Q: One lysine on the target seems to draw much of this nanobody's attention. The target is the pyrimidine/purine nucleoside phosphorylase of Colwellia psychrerythraea, and the binder is a 116-residue VHH. Both chains are numbered sequentially from their first residue.
Target sequence: MSEFKEVTVTKAASVYFDGKVTSRKVTFNDGSFKTLGIMMPGEYKFGTNEEELMEITAGECEILLAGATEWQNISDGQSFGVPANSSFEVRAKTLIDYCCTYIS
Starting nanobody: QVQLQESGGGLVQAGGSLRLSCVASGRIDDDYYSVWFRQAPGKERKFVAAILRKSINYAESVKGRFTISRDNAKNTVHLQMNSLKPEDTAVYYCHSLDTYTNKHYWGKGTQVTVSS

Modelled complex:
């Protein structure tokens, strides 16, 4: 399985949507970071400040990017990008294990 | 340390085609998130196309006209641009992200000019 090596993990998680979404910060030696988290099944809307890469390590969901007319199916091992200063919606069909990277 | 170099830009008439290449000085492979952005004068940088493993995404304005691809043996990411329009005129930048180490690399850009 893939691993991040030699990283700092912030012990306290961020918790959203009454516990249905979690986010935990992983910081690399150069000060950059990713977040790892879990989404329970459900529907969510997120905003972006920076461009984001969302990697779906496990689970199934549909996503709708701002301006899109059709929902896109995303499953295990797939990913999607979200533009900066935008938003996206997620329909988590299963528990989702995700990694988010921020691109400035 | 990876360095990225774009090539393939130039002047082309509307309806024409160009193929951009982004060559890395070191290994870039399926574990790299590679993105083409573009920036017109006085405007924000805009997402064009991205590839990570088998996941490929395009901006709506280029779907059906542009194709992103990766050649791992040559450490190269390509953008095939067909049916070019004057509004595609911009500097095109290559970005690659090592998804394991979170290292980001940017090229210096290549100019694409589409004349009407």
């Amino acid at each position: 399985m893939s691993e991040f090596k030699e990283v700092t993990v912030t012990k306290a998680a961020s918790v959203y949507f009454d516990g249905k979404v979690t986010s935990r910060k992983v910081t690399f030696n150069d000060g950059s970071f990713k977040t790892l988290g879990i989404m329970m099944p459900g529907e969510y809307k997120f905003g972006t400040n920076e461009e984001e890469l969302m990697e779906i390590t496990a689970g199934e969901c549909e996503i709708l990017l701002a301006g899109a007319t059709e929902w896109q199916n995303i499953s295990d091992g797939q990913s999607f990008g979200v533009p900066a200063n935008s938003s996206f919606e997620v329909r988590a069909k299963t528990l989702i294990d995700y990694c988010c990277t921020y691109i400035s | 340390q990876v360095q990225l170099q774009e090539s393939g830009g130039g002047l082309v008439q509307a309806g024409g085609s160009l193929r951009l290449s982004c060559v890395a000085s070191g290994r870039i492979d399926d574990d790299y998130y590679s993105v083409w952005f573009r920036q017109a004068p006085g405007k924000e940088r805009k997402f064009v196309a991205a590839i990570l493993r088998k996941s490929i995404n395009y901006a709506e304005s280029v779907k059906g006209r542009f194709t992103i691809s990766r050649d791992n043996a040559k450490n190269t990411v390509h953008l095939q641009m067909n049916s070019l329009k004057p509004e595609d005129t911009a500097v095109y930048y290559c970005h690659s992200l090592d998804t394991y180490t979170n290292k980001h690399y940017w090229g210096k850009g290549t100019q694409v000019t589409v004349s009407s």
Which lysine is it, and what surrounds it?

A: It is the target's K34. In the starting model, two residues of the binder's CDR3 hold it: T99 through a backbone hydrogen bond, and N102 through its side chain, which also reaches the target's S32 and F33 and rests on F28. Nearby, the binder's Y33 (CDR1) and L52 (CDR2) cover the target's L53, while the binder's S55 (CDR2) bonds to the backbone of the target's S79. All of this is computed: the structures and the binding outcomes discussed here are model predictions, not laboratory results.

Q: The starting design is the first reference. Would Y33L+S55M+H95R help or hurt the interaction with the target?

A: Hurt, and by a wide margin, according to the prediction. In the reference, Y33 lies on the target's L53 and I103, S55 bonds to the backbone of S79, and H95 in CDR3 touches I103. The model finds no reliable placement for the triple variant, so its new contacts can't be read. Methionine can't replace serine's hydrogen bond, which may contribute, but the three mutations can't be separated. The reference stays.

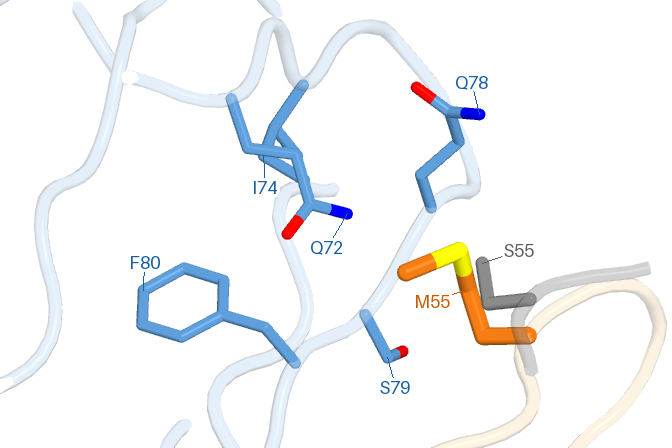
S55M, with the old side chain in gray, the new one in orange and target residues including Q78, S79 and F80 in blue. These views use one predicted model apiece and draw its polar contacts as dashes; the text follows the consensus of the predictions, so the two can differ.

Q: Suppose someone swapped in L52F+L97Y+N102Y. Would that be an upgrade for binding?

A: No, a large downgrade in the model's view. L52 sits on the target's L53 and E55, L97 (CDR3) on T101, and N102 among F28, S32, F33 and K34. All three replacements are aromatic and bulkier, and the model can't dock the result with confidence. Crowding is a plausible reason, though nothing here says which mutation matters most. The reference is unchanged.

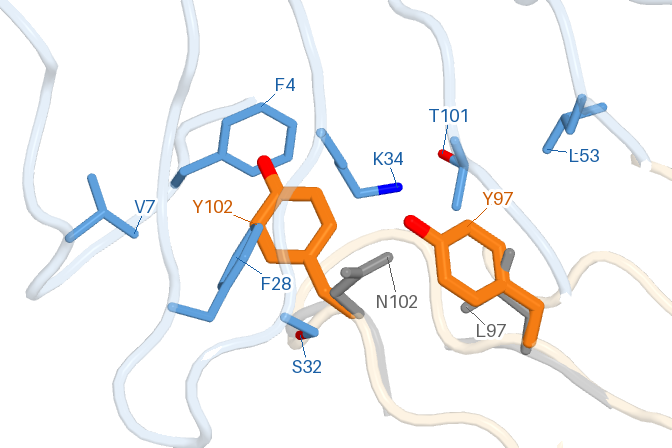
N102Y and L97Y laid onto the earlier design's pose, near the target's F28, S32, K34 and T101.

Q: Kindly let me know what you would expect S55R, on its own, to do to the strength of binding, if anything.

A: Probably weaken it severely. S55 is a small CDR2 residue whose side chain bonds to the backbone of the target's S79. With arginine there, no trustworthy pose emerges. Because this is a single mutation, the predicted loss belongs to position 55 itself. The likely trouble is a long, charged side chain where a short one fits. The reference keeps S55.

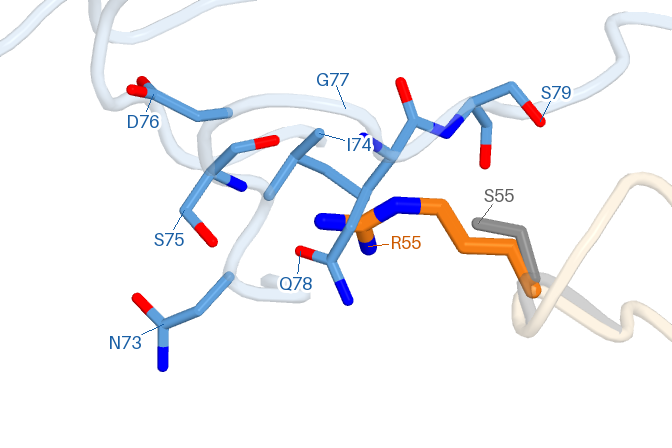
S55R laid onto the earlier design's pose, beside the target's D76, G77, Q78 and S79.

Q: What happens to binding in the S55Q+Y100N+N102I variant?

A: It likely goes down, and far. S55 and N102 both make side-chain hydrogen bonds in the reference, while Y100 in CDR3 only grazes the target's S2, E3, F4 and F28. The variant has no dependable pose. Isoleucine can't form the hydrogen bonds N102 makes to S32 and K34, which may be part of the reason, but the mutations arrive together. The reference stands.

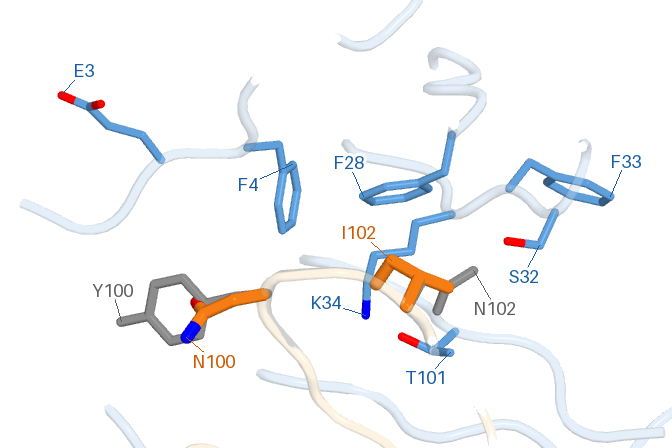
N102I and Y100N laid onto the earlier design's pose, near the target's F4, F28, S32 and K34.

Q: Would T99I help or hurt the interaction with the target?

A: Help, the model predicts. The CDR3 backbone at position 99 keeps its hydrogen bond to the target's K34, so that contact survives the change of side chain. Elsewhere, the binder's R53 loses its salt bridge with the target's E55. The listed contacts therefore don't explain the gain; isoleucine's greasier side chain may simply suit this spot better. T99I is carried forward into the reference.

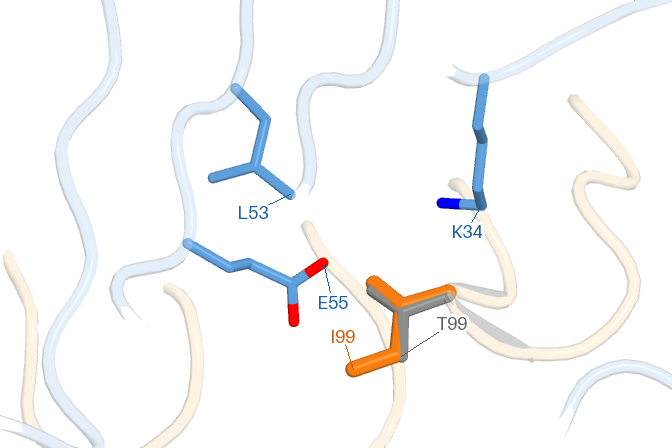
T99I beside the target's K34, L53 and E55.

Q: Suppose someone swapped in Y33T+S55D+I99L. Would that be an upgrade for binding?

A: No, a steep downgrade by prediction. Y33 covers the target's L53 and I103, S55 bonds to the S79 backbone, and I99 holds K34 through its own backbone. The model loses confidence in the whole arrangement. Threonine offers much less surface than tyrosine, and aspartate brings a charge in place of neutral serine; either could contribute, and neither can be singled out. The reference still has Y33, S55 and I99.

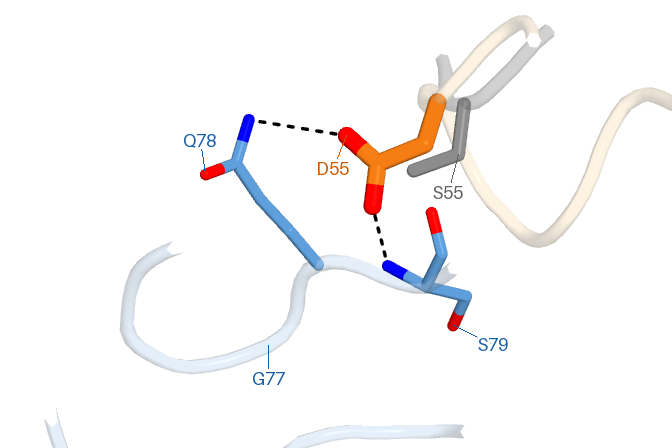
S55D beside the target's G77, Q78 and S79.

Q: Kindly let me know what you would expect L52Y to do to the strength of binding, if anything.

A: Probably weaken it a great deal. L52, in CDR2, lies against the target's L53 and E55. Tyrosine is larger and carries a hydroxyl group, and the model can't place the variant convincingly. As the only mutation, it ties the predicted loss to this position, where extra bulk is the likely problem. L52 remains in the reference.

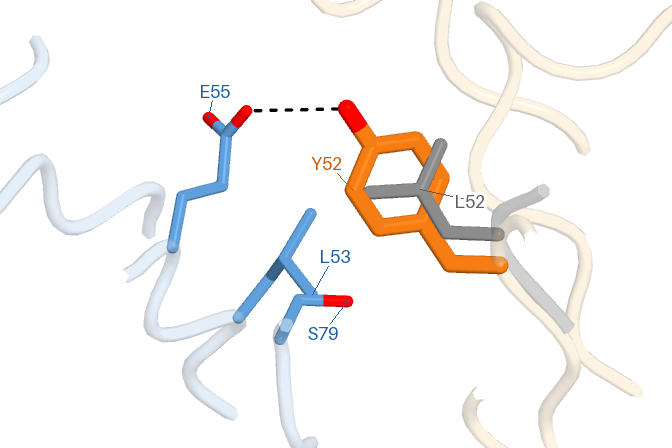
L52Y beside the target's L53, E55 and S79.

Q: What happens to binding in the K103G variant?

A: It likely goes down, though not drastically. K103, in CDR3, has no lasting contact with the target, and neither does the glycine. The changes are elsewhere: the binder's N102 gains a hydrogen bond to the target's K34, while N57 in CDR2 loses one to the backbone of G81. Glycine is more flexible, which might unsettle the loop, but the contacts don't settle the matter. K103 stays in the reference.

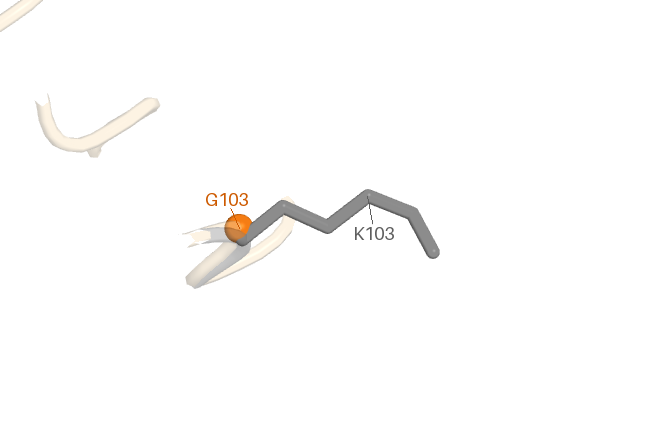
K103G, with no target residue close enough to be drawn.

Q: Would N57T+Y100D+H104Q help or hurt the interaction with the target?

A: Help, by the model's estimate. At position 57, threonine keeps the hydrogen bond to the target's G81 backbone and adds contact with G81 itself. The two CDR3 changes loosen things: Y100 rests on S2 but D100 only skims the area, and H104 leans on I103 where Q104 barely reaches it. N102 also loses its bond to the F33 backbone. The better fit of T57 may outweigh this, but the three are tested only as a set. All three join T99I in the reference.

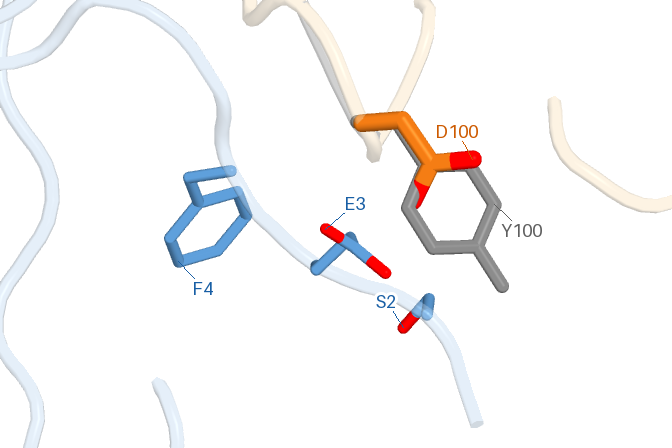
Y100D beside the target's S2, E3 and F4.

Q: Suppose someone swapped in Y33F+L97H+N102Y. Would that be an upgrade for binding?

A: No, a major downgrade, the model suggests. Y33 covers L53 and I103, L97 touches T101, and N102 now rests on F28 and K34 while bonding to S32, all on the target. No credible pose comes back. Histidine is more polar than leucine and tyrosine bulkier than asparagine, so there are several possible culprits and no way to choose between them. The reference doesn't change.

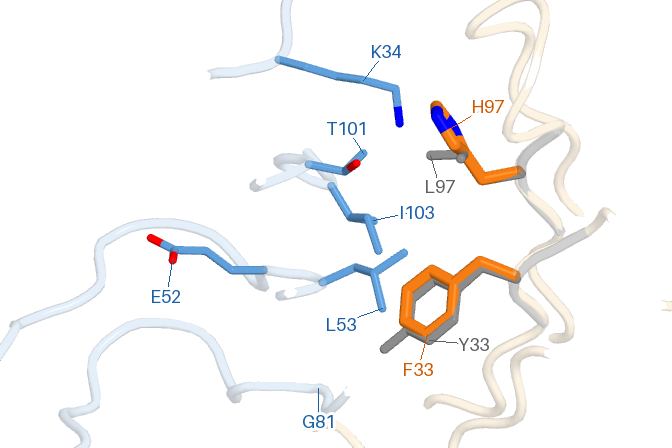
Y33F and L97H laid onto the earlier design's pose, near the target's L53, T101 and I103.

Q: Kindly let me know what you would expect D100P to do to the strength of binding, if anything.

A: Probably weaken it, by a moderate step. D100 hovers near the target's S2, E3, F4 and F28; proline comes near only F4 and F28. Meanwhile I99 gains contact with the target's E55, and N102 gains a hydrogen bond to K34. Those gains don't account for a predicted loss. Proline's rigidity may strain the CDR3 loop, but that is a guess. D100 is kept.

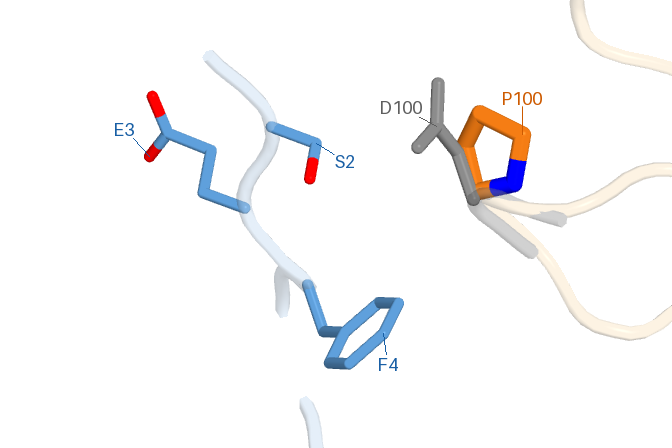
D100P beside the target's S2, E3 and F4.

Q: What happens to binding in the L52P variant?

A: It likely goes down sharply. L52 supplies a greasy side chain against the target's L53 and the flank of E55. Proline is smaller and more rigid, and the model no longer finds a pose it trusts. The likely reason is lost reach, lost flexibility, or both. The reference keeps its leucine.

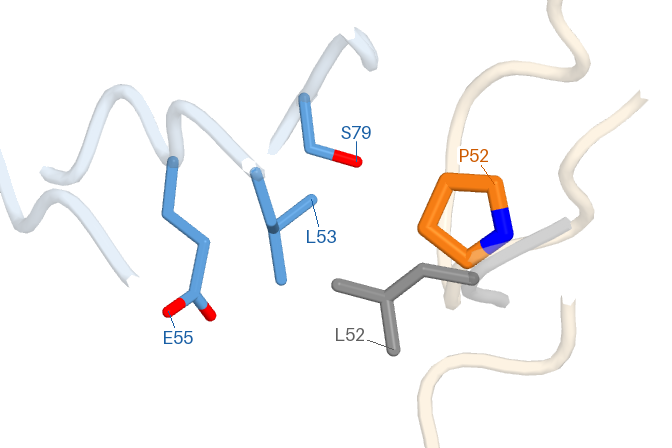
L52P laid onto the earlier design's pose, near the target's L53, E55 and S79.

Q: Would Y33L+T57M+N102Q help or hurt the interaction with the target?

A: Hurt, and heavily, in the prediction. T57 bonds to the G81 backbone, Y33 lies on L53 and I103, and N102 bonds to S32. Glutamine is chemically close to asparagine but one carbon longer, and methionine can't make T57's side-chain hydrogen bond. Either might matter, yet with no reliable pose and three mutations at once, blame can't be assigned. The reference holds.

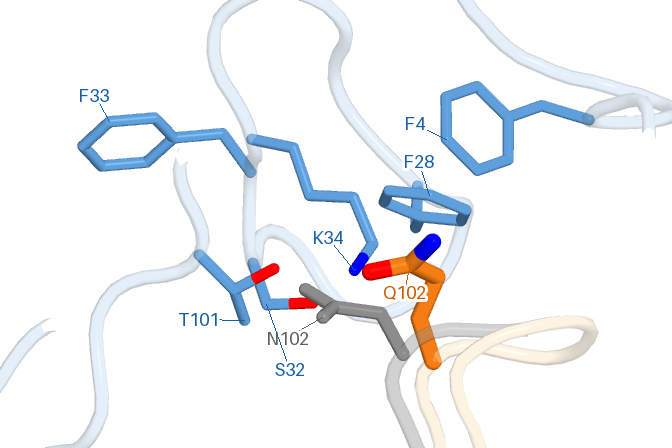
N102Q laid onto the earlier design's pose, near the target's F28, S32, F33 and K34.

Q: Suppose someone swapped in D100F. Would that be an upgrade for binding?

A: No, more of a wash, as the model sees it. D100 only skims the target, whereas phenylalanine settles against S2. That extra contact brings no predicted gain, perhaps because S2 is a small residue that offers an aromatic ring little to hold. With nothing won, D100 stays in the reference.

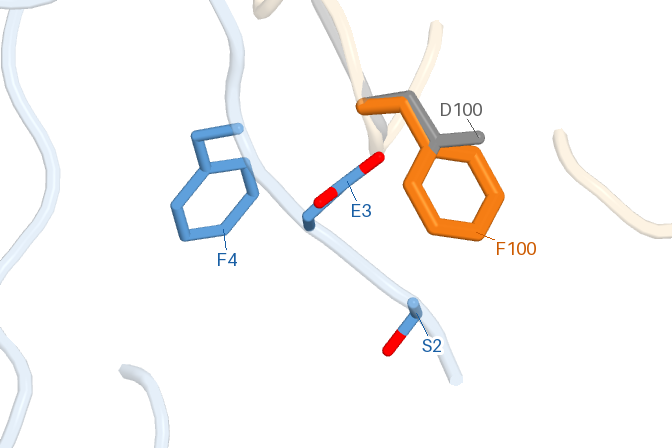
D100F beside the target's S2, E3 and F4.

Q: Kindly let me know what you would expect Y33W+D100N+K103L to do to the strength of binding, if anything.

A: Probably weaken it dramatically. Y33 is the one with firm contacts, to the target's L53 and I103; D100 grazes the surface and K103 has no steady partner. The model can't settle on a pose. Tryptophan is larger than tyrosine and may not fit the same space, but the other two mutations could also contribute. None is adopted.

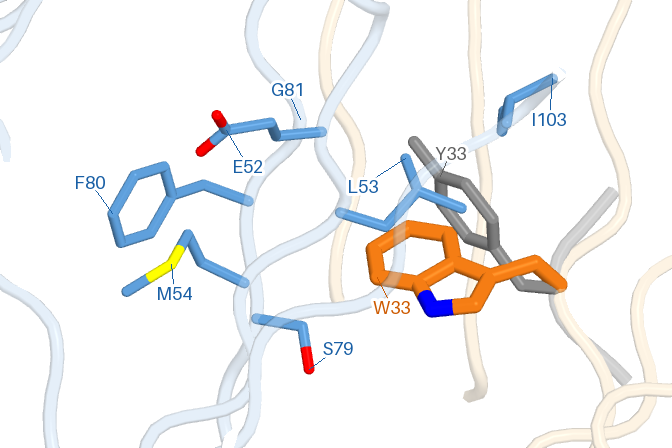
Y33W beside the target's L53, F80, G81 and I103.

Q: What happens to binding in the Y33I+H95V+I99E variant?

A: It likely goes down, by a clear but not extreme amount. Here the contacts can be read. I33 keeps L53 but loses I103, V95 loses I103 as well, and E99 puts a negative charge near the target's negatively charged E55. The whole pose shifts: the framework residue F47 moves from P83 to L53, F80 and G81, E44 loses its hydrogen bond to N85, and L52 comes off L53. Repulsion between E99 and E55 is a reasonable suspect, though not an isolated one. The reference stays put.

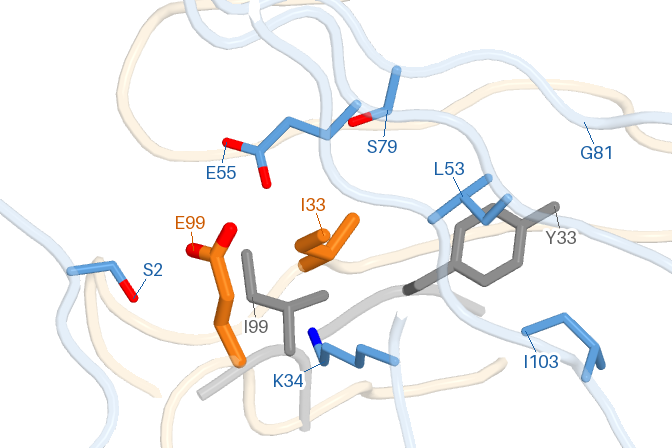
I99E and Y33I near the target's K34, L53, E55 and I103.

Q: Would L52F, by itself, help or hurt the interaction with the target?

A: Hurt, by a large predicted margin. L52 rests on the target's L53 and E55; F52 leaves both and lies against S79 instead. Other contacts go too: E44 to N85, T57's contact with G81, and framework residue E60 to A68. The bulkier ring probably can't occupy leucine's place. L52 remains.

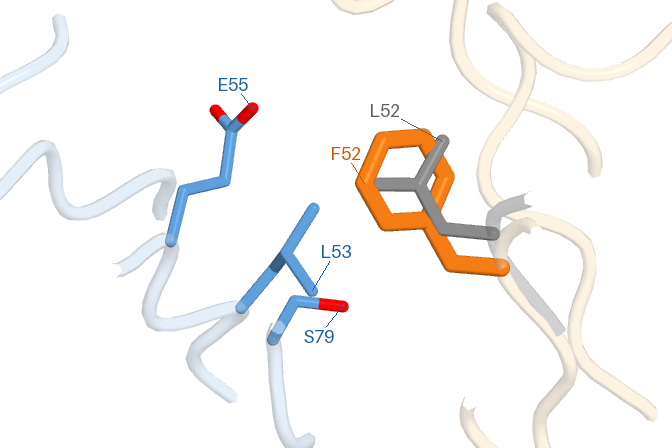
L52F beside the target's L53, E55 and S79.

Q: Suppose someone swapped in V35A+T57W+N102K. Would that be an upgrade for binding?

A: No, a severe downgrade on the model's reading. V35 in CDR1 barely meets the target's I103, but T57 and N102 both make side-chain hydrogen bonds. Lysine at 102 would bring a positive charge close to the target's own K34, and repulsion is a fair suspicion. Tryptophan at 57 is also far larger than threonine. The pose is unreliable and the causes are tangled, so the reference is untouched.

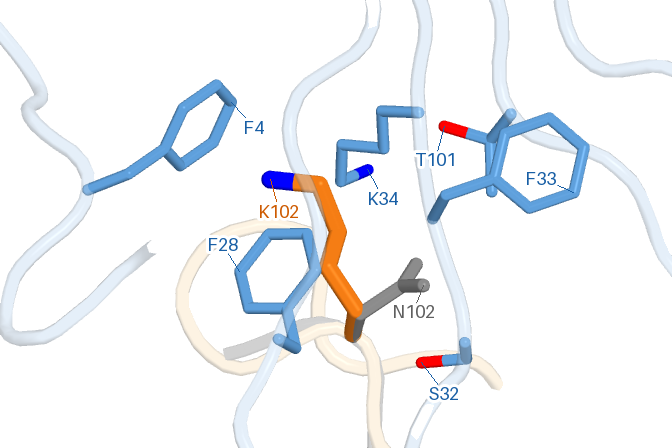
N102K laid onto the earlier design's pose, near the target's F28, S32, F33 and K34.

Q: Kindly let me know what you would expect N102Y alone to do to the strength of binding, if anything.

A: Probably weaken it very substantially. N102 rests on the target's F28 and K34 and bonds to S32. Tyrosine is much bulkier, and the model offers no pose worth reading. With nothing else altered, the predicted loss traces to this position. Asparagine stays.

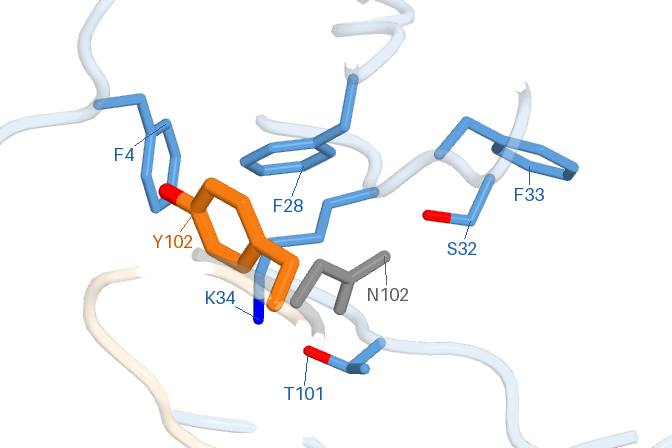
N102Y laid onto the earlier design's pose, near the target's F28, S32, F33 and K34.

Q: Which design comes out on top, then?

A: The reference that carries N57T+T99I+Y100D+H104Q. It is predicted to be far better than the starting nanobody.
Final nanobody: QVQLQESGGGLVQAGGSLRLSCVASGRIDDDYYSVWFRQAPGKERKFVAAILRKSITYAESVKGRFTISRDNAKNTVHLQMNSLKPEDTAVYYCHSLDIDTNKQYWGKGTQVTVSS

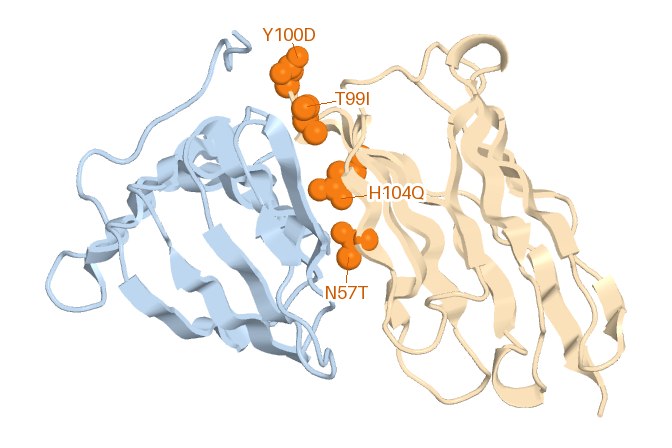
The whole final complex, with the target in pale blue, the binder in pale orange and the side chains that differ from the start as orange spheres.

Q: What does this target want from a binder?

A: The predictions favor a compact, well-fitted surface. Position 52 wants leucine against the target's L53 and E55: phenylalanine, tyrosine and proline each fail there alone. Position 55 wants serine, small and able to bond to the S79 backbone; arginine fails alone, and the other replacements, all larger than serine, fail in company. Position 102 wants asparagine beside F28, S32 and K34. Tyrosine fails there alone, while isoleucine, glutamine and lysine fail only in combinations.

Other lessons are softer. Tyrosine at 33 looks worth keeping over L53 and I103, but no replacement is tested alone. Isoleucine at 99 is favored over threonine, and a negative charge there, near E55, looks unwise. Threonine at 57 suits the G81 backbone, though its benefit is only seen alongside two other mutations. Position 100 tolerates aspartate or phenylalanine equally but not proline, and K103 is better kept than turned to glycine, even without a contact to explain why. Above all, the predictions favor avoiding extra bulk at 52, 55 and 102.